The target was a bacterial dioxygenase.

Target sequence: MSCCRFPLAIAVKDIDEAKSFYCDFLGCEEGNSEKGWVDINFWGNELTLHIAGEDELKMTHRHHVDMAEVCVPHFGIHLSREDFDEVKRRIQSSDEYDFLDAPFLRFKDGYREQETFFIRDPSGNAVEIKTMKTPESLWDTTS

Starting minibinder sequence: ENLYELLMTHPRVKGFAIMFVPEEAKVVVQVKLKNGTELTFVADLDGFDDEDYEAFVREIREAIESH

This is the structural model for those sequences.
Amino acid sequence: MSCCRFPLAIAVKDIDEAKSFYCDFLGCEEGNSEKGWVDINFWGNELTLHIAGEDELKMTHRHHVDMAEVCVPHFGIHLSREDFDEVKRRIQSSDEYDFLDAPFLRFKDGYREQETFFIRDPSGNAVEIKTMKTPESLWDTTS
Amino acid sequence: ENLYELLMTHPRVKGFAIMFVPEEAKVVVQVKLKNGTELTFVADLDGFDDEDYEAFVREIREAIESH
Repeated sequence: MSCCRFPLAIAVKDIDEAKSFYCDFLGCEEGNSEKGWVDINFWGNELTLHIAGEDELKMTHRHHVDMAEVCVPHFGIHLSREDFDEVKRRIQSSDEYDFLDAPFLRFKDGYREQETFFIRDPSGNAVEIKTMKTPESLWDTTS
Repeated sequence: ENLYELLMTHPRVKGFAIMFVPEEAKVVVQVKLKNGTELTFVADLDGFDDEDYEAFVREIREAIESH
């Protein structure tokens, strides 16, 4: 049985600029494209980058991402420890891109132990990168 | 309807996270409403098609509006 990817579309100000971030820097492969959009293979999920008007782009800058403050519109991905560490290393070594929120560890030694950081793409979209010992804790409602 | 746009613009929504979990073939959507309510939705991506996506978005909208 084949698995369908979850479609997510985000607004970007410039396709080539966004591809430099998602493809060249993060290492994602691009897929199909037309005038005004391109699909990105975001660790097995369909992330569509759509050229957007000024109003849509303003929305990406209205919210501050802060896990401690509860926030904020964002999308993200759980990665293996190995993939997480590689992305973290790339950002730590980059002159071009910085953390929005630097890596932090929560719930050390517990069921929900996780490390997280945030980065903004060039259009202001907040991206959460997370790795957890037990990924099921993202949706486990038994507590 | 686009899930990201729904959550970005809905007047009851204070914040949200859409988290891909590829090794489990799931997407987790967490929504915090302005009244303090927190909602969690999980999509199982095995066999997930366009009708499933539309139903998932509808489920989220209805829950936002009923809480």

All structures and changes in binding described here were predicted by computation, and none was measured.

The first mutant changed the binder's isoleucine 18 to leucine, glutamate 24 to tyrosine, aspartate 46 to arginine and tyrosine 53 to phenylalanine. Predicted affinity rose, and this became the baseline. Leu18, on the first strand, kept the backbone hydrogen bonds to target His74 and Gly76 and added target Leu8 to its contact with Phe75. In the following loop, Glu24 had sat near the target's like-charged Glu136, whereas Tyr24 lay against Pro135, Glu136 and Trp139. Arg46 only grazed the target, and Phe53 kept the old contacts. Better packing and relief of repulsion were both plausible contributors.

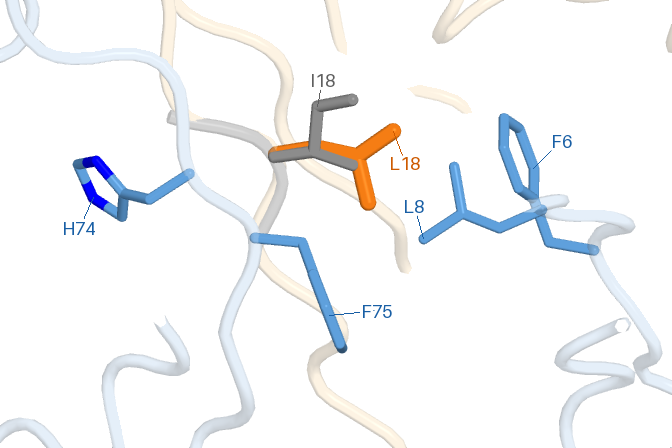
Isoleucine 18 to leucine near target Phe6, Leu8, His74 and Phe75, with the old side chain gray, the new one orange and target residues blue. The close-ups each come from a single predicted structure, whose polar contacts are dashed; only those that persist from model to model count as bonds in the text.

With asparagine 2 to leucine and lysine 26 to asparagine, the predicted effect was negative. Position 2 had hardly touched the target to begin with. Lys26, on the second strand, had rested against target Trp139, which the shorter asparagine scarcely reached, so the loss may have come from uncovering that ring.

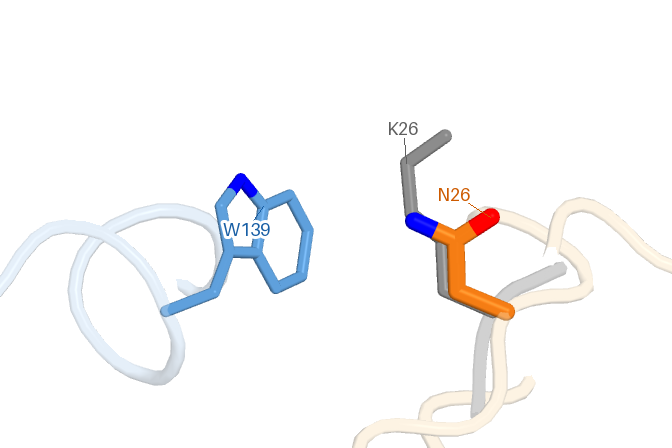
Lysine 26 to asparagine beside target Trp139.

Changing leucine 3 to isoleucine and phenylalanine 20 to tyrosine left predicted affinity essentially unchanged, and the baseline stayed. Ile3 still met target Phe6 from the first helix. Tyr20 occupied the same largely hydrophobic pocket as Phe20, formed by target Phe6, Leu8, Phe42, Asn45 and Ile77. Its hydroxyl bonded to the Phe6 backbone, perhaps just repaying the cost of burying a polar group.

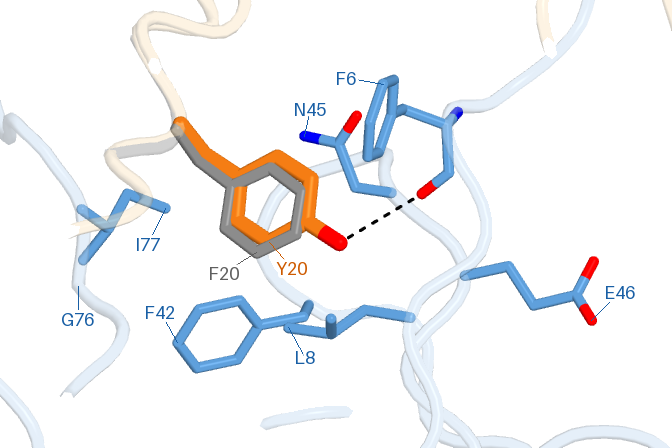
Phenylalanine 20 to tyrosine among target Phe6, Leu8, Phe42, Asn45 and Ile77.

The next mutant combined tyrosine 4 to tryptophan, alanine 17 to leucine, phenylalanine 20 to leucine and alanine 25 to tyrosine. Predicted affinity fell sharply, and the binder could not be placed reliably. In the baseline, Tyr4 had fitted against target Leu8, Ile10, His74 and Phe75, and Ala17 against His74. Larger residues might have crowded those sites while leucine underfilled the pocket at 20, but no single cause could be identified.

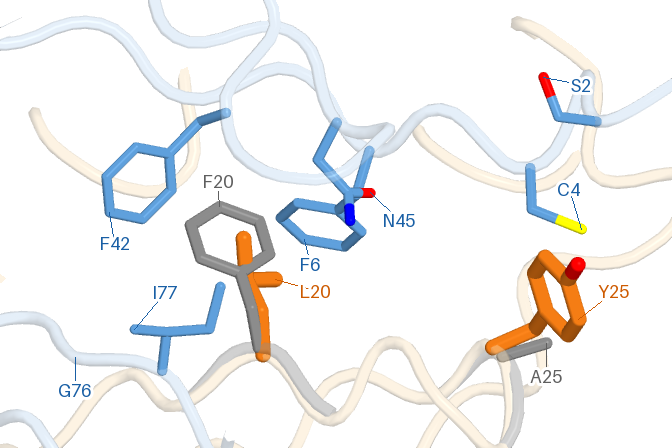
Phenylalanine 20 to leucine and alanine 25 to tyrosine, overlaid on the baseline pose near target Cys4, Phe6 and Phe42.

Leucine 18 to phenylalanine, paired with phenylalanine 48 to leucine, had a negative predicted effect. Phe18 kept the leucine's contacts, but the binder's Tyr4 lost target Ile10, His74 and Phe75, as though the larger ring had pushed it aside. In the loop at 48, leucine only brushed target Phe6, where phenylalanine had made firm contact.

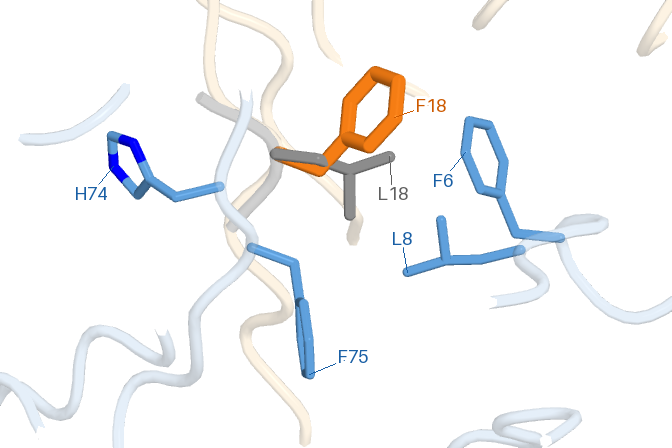
Leucine 18 to phenylalanine near target Phe6, Leu8, His74 and Phe75.

When leucine 18 to alanine, methionine 19 to tyrosine, phenylalanine 20 to aspartate and arginine 46 to aspartate were made together, predicted affinity fell steeply. No dependable model of the complex emerged. Three of the mutations lay in the strand that paired with the target, where Met19 had contacted target Gly76, Ile77, Glu128 and Lys130. A carboxylate in the hydrophobic pocket at 20 was an obvious suspect, though it was not tested alone.

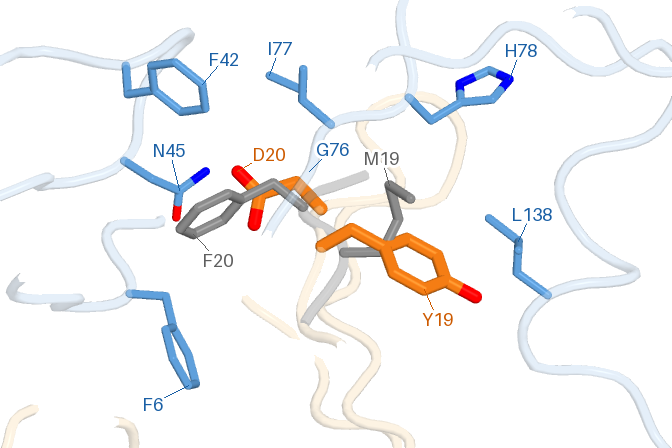
Phenylalanine 20 to aspartate and methionine 19 to tyrosine, overlaid on the baseline pose near target Phe42, Gly76 and Ile77.

For asparagine 2 to alanine, methionine 19 to tyrosine, phenylalanine 20 to tyrosine and valine 27 to leucine, the predicted effect was strongly negative. The binder's placement was again uncertain. Tyr20 had been tolerated earlier and position 2 was peripheral, which pointed toward the rigid ring replacing flexible Met19, or the extra bulk where Val27 had met target Phe6.

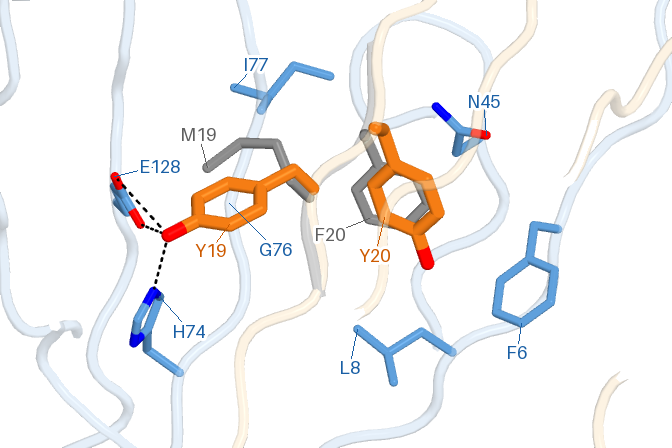
Phenylalanine 20 and methionine 19, each to tyrosine, near target Phe6, Gly76, Ile77 and Glu128.

Predicted affinity fell with methionine 19 to phenylalanine and phenylalanine 20 to tryptophan. Phe19 lost the methionine's contact with target Ile77. Trp20 reached further, to target Glu46, Leu47 and Phe75, and hydrogen bonded to the Phe6 backbone, but it no longer packed against that residue. Touching more of the target evidently did not guarantee a better fit.

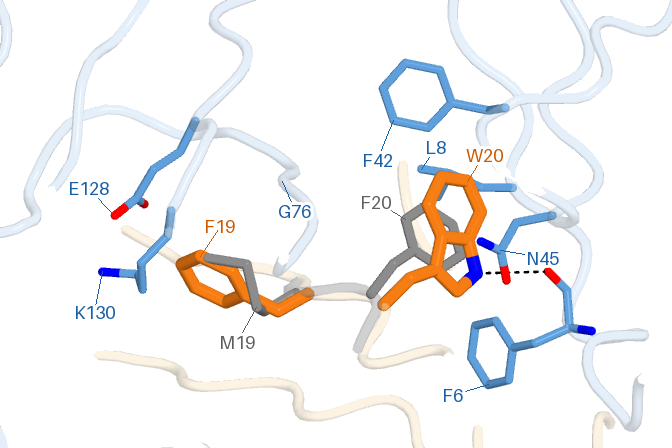
Phenylalanine 20 to tryptophan and methionine 19 to phenylalanine near target Phe6, Phe42, Glu128 and Lys130.

Another mutant carried tyrosine 4 to phenylalanine, leucine 18 to alanine, phenylalanine 20 to tyrosine and tyrosine 24 to glutamate. Its predicted effect was negative. Phe4 retained only target Leu8, Ala18 kept its backbone hydrogen bonds but lost its packing, and Tyr20 slipped off target Phe6. Glu24 also brought back the like charge beside target Glu136. The strand pairing survived, but it apparently needed the surrounding side chains to contribute too.

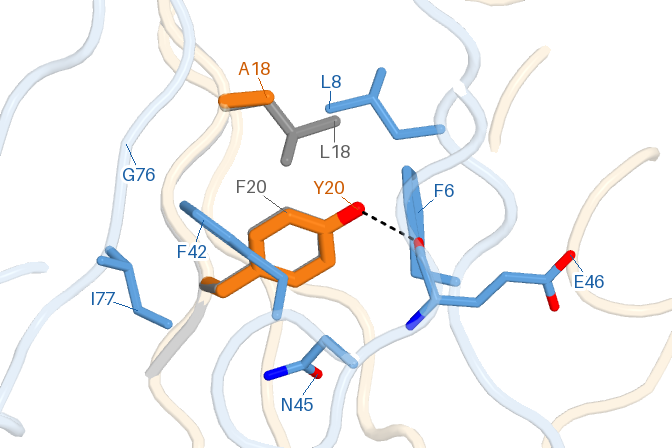
Phenylalanine 20 to tyrosine and leucine 18 to alanine near target Phe6, Leu8, Phe42 and Glu46.

Leucine 3 to methionine, methionine 19 to phenylalanine, phenylalanine 20 to tyrosine and tyrosine 24 to phenylalanine together produced a large fall in predicted affinity. There was no trustworthy pose, and so no new contacts to explain it. Phe19 and Tyr20 had each appeared in well-placed mutants, although every mutant with a ring at 19 had fared worse than the baseline.

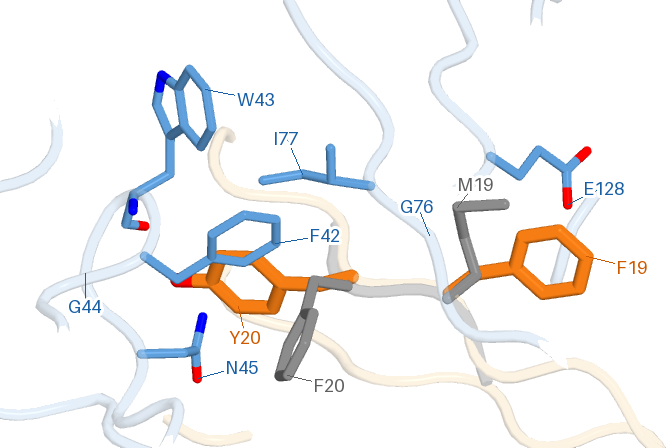
Phenylalanine 20 to tyrosine and methionine 19 to phenylalanine, overlaid on the baseline pose near target Phe42, Ile77 and Glu128.

With leucine 18 to serine and phenylalanine 56 to tyrosine, predicted affinity fell a long way. The complex could not be modelled with confidence. Leu18 had covered target Leu8 and Phe75, and Phe56, on the second helix, had lain against target Phe6. Both mutations put a hydroxyl into nonpolar surroundings, which could have disturbed the interface or the binder's own core.

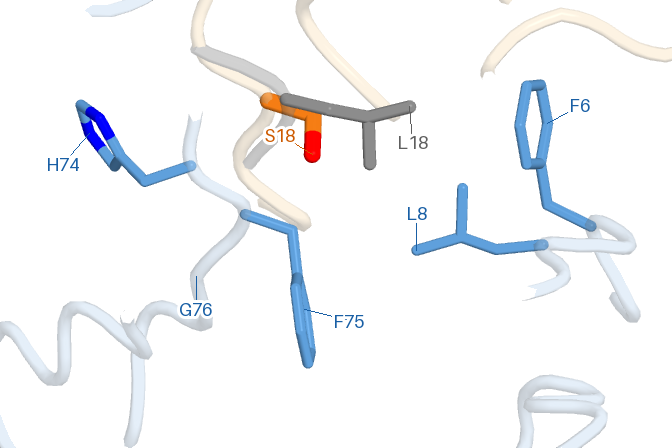
Leucine 18 to serine, overlaid on the baseline pose near target Phe6, Leu8 and Phe75.

The predicted effect of lysine 14 to glutamate with alanine 17 to glycine was positive, and both were carried into the baseline. Lys14 had leaned on target Cys71, while Glu14 made a hydrogen bond, involving backbone, with target Arg62. Gly17 only skimmed target His74, but the binder's Phe16 gained another hydrogen bond to that residue and Met19 reached target His78. Removing the methyl may have let the strand settle closer, and an acid may have suited Arg62 better.

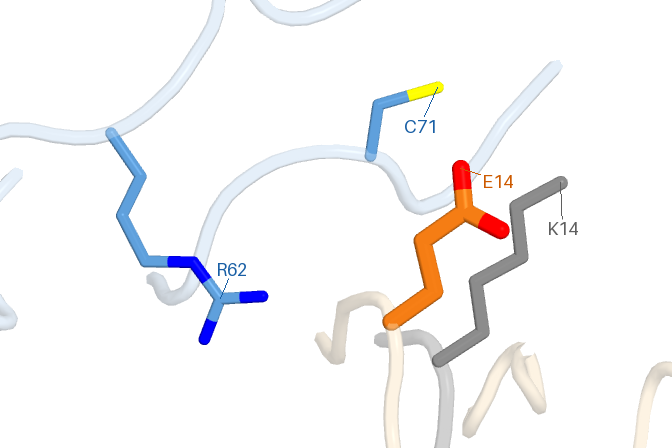
Lysine 14 to glutamate near target Arg62 and Cys71.

Mutating leucine 45 to phenylalanine and phenylalanine 48 to arginine made predicted affinity fall. Both loop residues had enclosed target Phe6. Phe45 still touched it but lost target Cys4, Arg48 left it altogether, and the binder's Leu18 and Ala43 lost it too. The hydrophobic cradle around that ring seemed to have loosened.

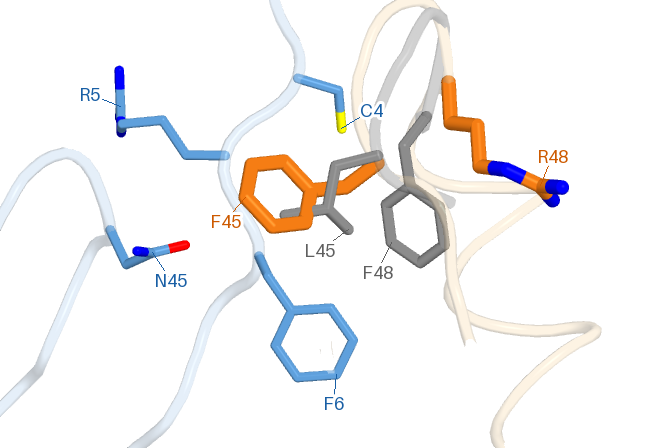
Leucine 45 to phenylalanine and phenylalanine 48 to arginine near target Cys4, Arg5 and Phe6.

Phenylalanine 20 to tyrosine returned alongside valine 27 to aspartate, with a strongly negative predicted effect. No convincing binding arrangement was found. Since Tyr20 had been tolerated on an earlier baseline, Asp27 was the likelier cause: it put a charge where valine had packed against target Phe6, and aspartate also suits strands poorly.

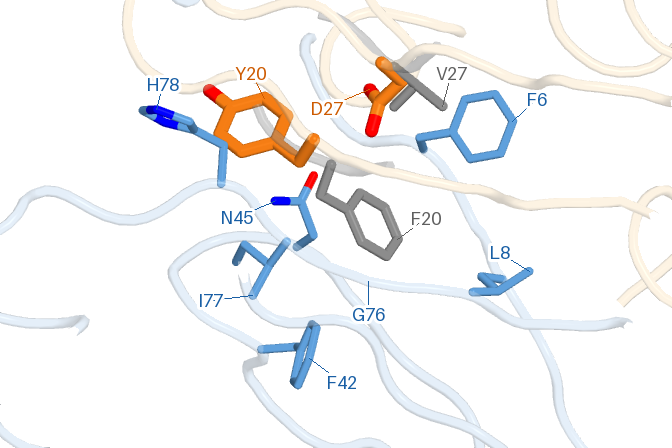
Phenylalanine 20 to tyrosine and valine 27 to aspartate, overlaid on the baseline pose near target Phe6, Leu8 and Phe42.

For lysine 26 to glutamate, glutamine 30 to isoleucine, lysine 32 to glutamate and glycine 47 to alanine, the predicted effect was about neutral, so the baseline stood. Glu26 still lay on target Trp139, suggesting that reach mattered more than charge there. Positions 30 and 32, on the second strand, both lost target Val70, and the salt bridge from Lys32 to target Glu69 disappeared. Those contacts were either dispensable or offset, perhaps by a new hydrogen bond from binder Glu23 to target His78.

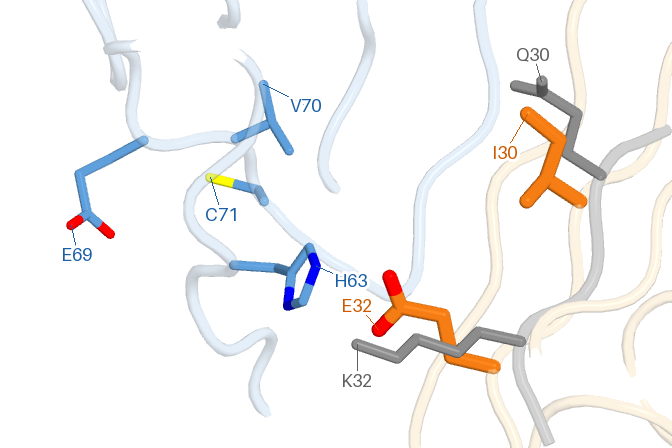
Lysine 32 to glutamate and glutamine 30 to isoleucine near target Glu69, Val70 and Cys71.

Predicted affinity fell heavily on combining tyrosine 4 to alanine, glutamate 14 to aspartate, lysine 26 to glutamate and lysine 32 to leucine. Ala4 made none of the tyrosine's contacts, and the binder's nearby Met8 lost target Thr60 and Pro73. Asp14 dropped the bond to target Arg62, while positions 26 and 32 kept little or no contact. Because changes at those last two sites had just been tolerated, losing the Tyr4 ring was probably a major cost.

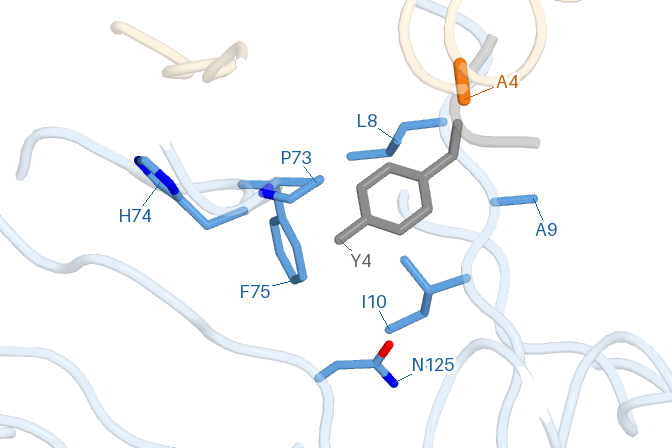
Tyrosine 4 to alanine near target Leu8, Ile10, His74 and Phe75.

Methionine 8 to leucine with lysine 32 to histidine had a positive predicted effect and gave a new baseline. In the first helix, the binder's Leu8 kept target Pro73 but gave up Met59 and Thr60, and His32 exchanged the salt bridge for packing on target Cys71. These contacts alone did not explain the gain. It may have come from a small reseating, since binder Tyr4 now hydrogen bonded to the backbone of target Phe75, and Glu23 to target His78.

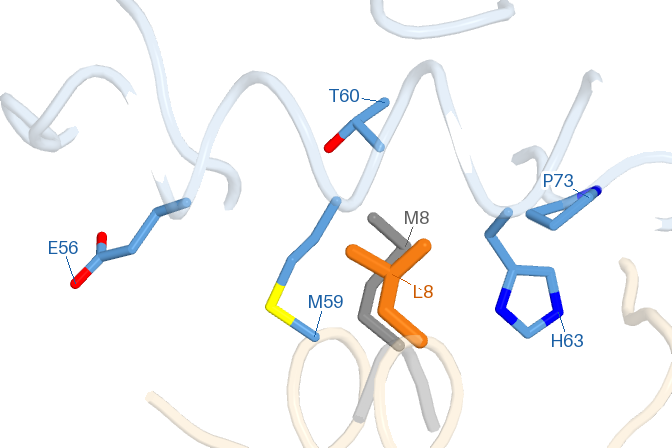
Methionine 8 to leucine near target Met59, Thr60 and Pro73.

Changing the binder's leucine 8 to alanine and phenylalanine 16 to tryptophan had a large negative predicted effect. Ala8 no longer reached target Pro73. Trp16 did, but it lost the hydrogen bonds to target His74 at that end of the strand pairing, and Tyr4 came away from target Leu8, Ile10 and His74. Shrinking one residue and enlarging another around Pro73 appeared to unseat both helix and strand.

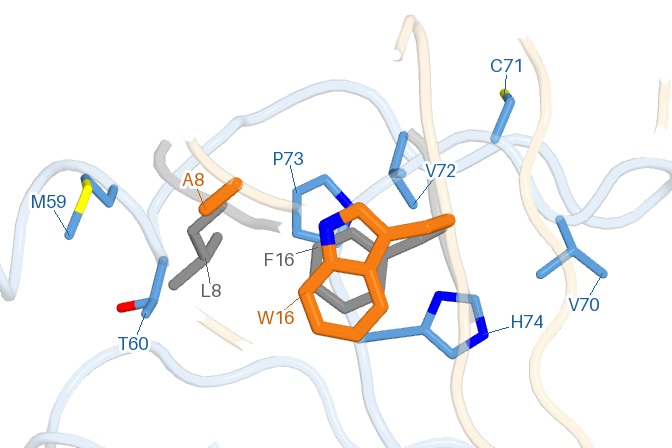
Phenylalanine 16 to tryptophan and leucine 8 to alanine near target Met59, Pro73 and His74.

With threonine 9 to valine, phenylalanine 16 to tyrosine, leucine 45 to glycine and phenylalanine 48 to tyrosine, predicted affinity fell substantially. Val9 lost target Met59, Tyr16 kept only one of the two bonds to target His74, and Gly45 had no side chain to cover target Phe6. Tyr48 added a backbone hydrogen bond to target Cys4, but Tyr4 lost its hold on target Phe75. The damage seemed to be spread over several sites.

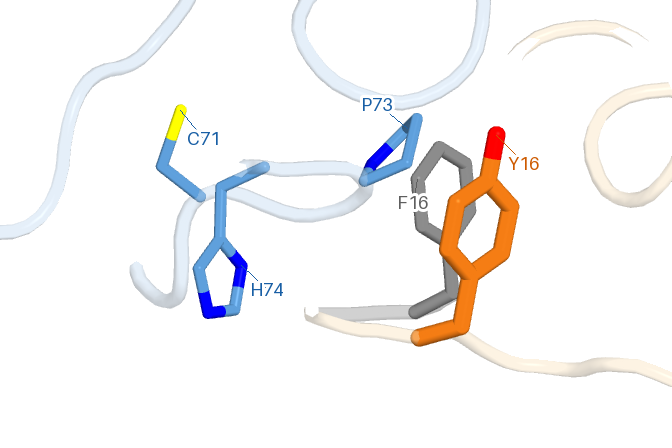
Phenylalanine 16 to tyrosine near target Cys71, Pro73 and His74.

The best design overall was the baseline that had acquired Leu8 and His32, while retaining Glu14, Gly17, Leu18, Tyr24, Arg46 and Phe53. Its predicted affinity was far above that of the starting design, and its interface was modelled with confidence.

Final sequence: ENLYELLLTHPRVEGFGLMFVPEYAKVVVQVHLKNGTELTFVADLRGFDDEDFEAFVREIREAIESH

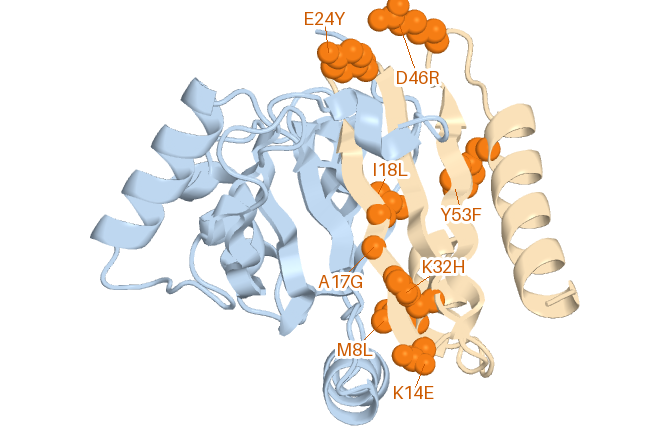
The final complex, with the target pale blue, the binder pale orange and side chains that differ from the start as orange spheres.

Taken together, the predictions favored a binder strand whose residues 16, 18 and 20 paired by backbone hydrogen bonds with target His74, Gly76 and His78. Along it they favored phenylalanine at 16, a very small residue at 17, leucine at 18, flexible methionine at 19, and phenylalanine, or possibly tyrosine, in the pocket at 20. From the first helix, they favored Tyr4 against target Leu8, Ile10 and Phe75, and a medium-sized nonpolar residue at 8 over target Pro73. Target Phe6 was best enclosed by the binder's hydrophobic residues at 3, 27, 45, 48, 53 and 56, and target Trp139 was best covered by Tyr24 and a long side chain at 26.

The predictions disfavored charges in the nonpolar sites at 20, 27 and 48, an acid at 24 facing target Glu136, rings at 19, and trimming the side chains at 4, 8, 18 or 45, although each of these was tested only alongside other mutations. Throughout, they favored a snug fit that preserved the strand pairing and the seating of Tyr4 over larger side chains or added peripheral bonds.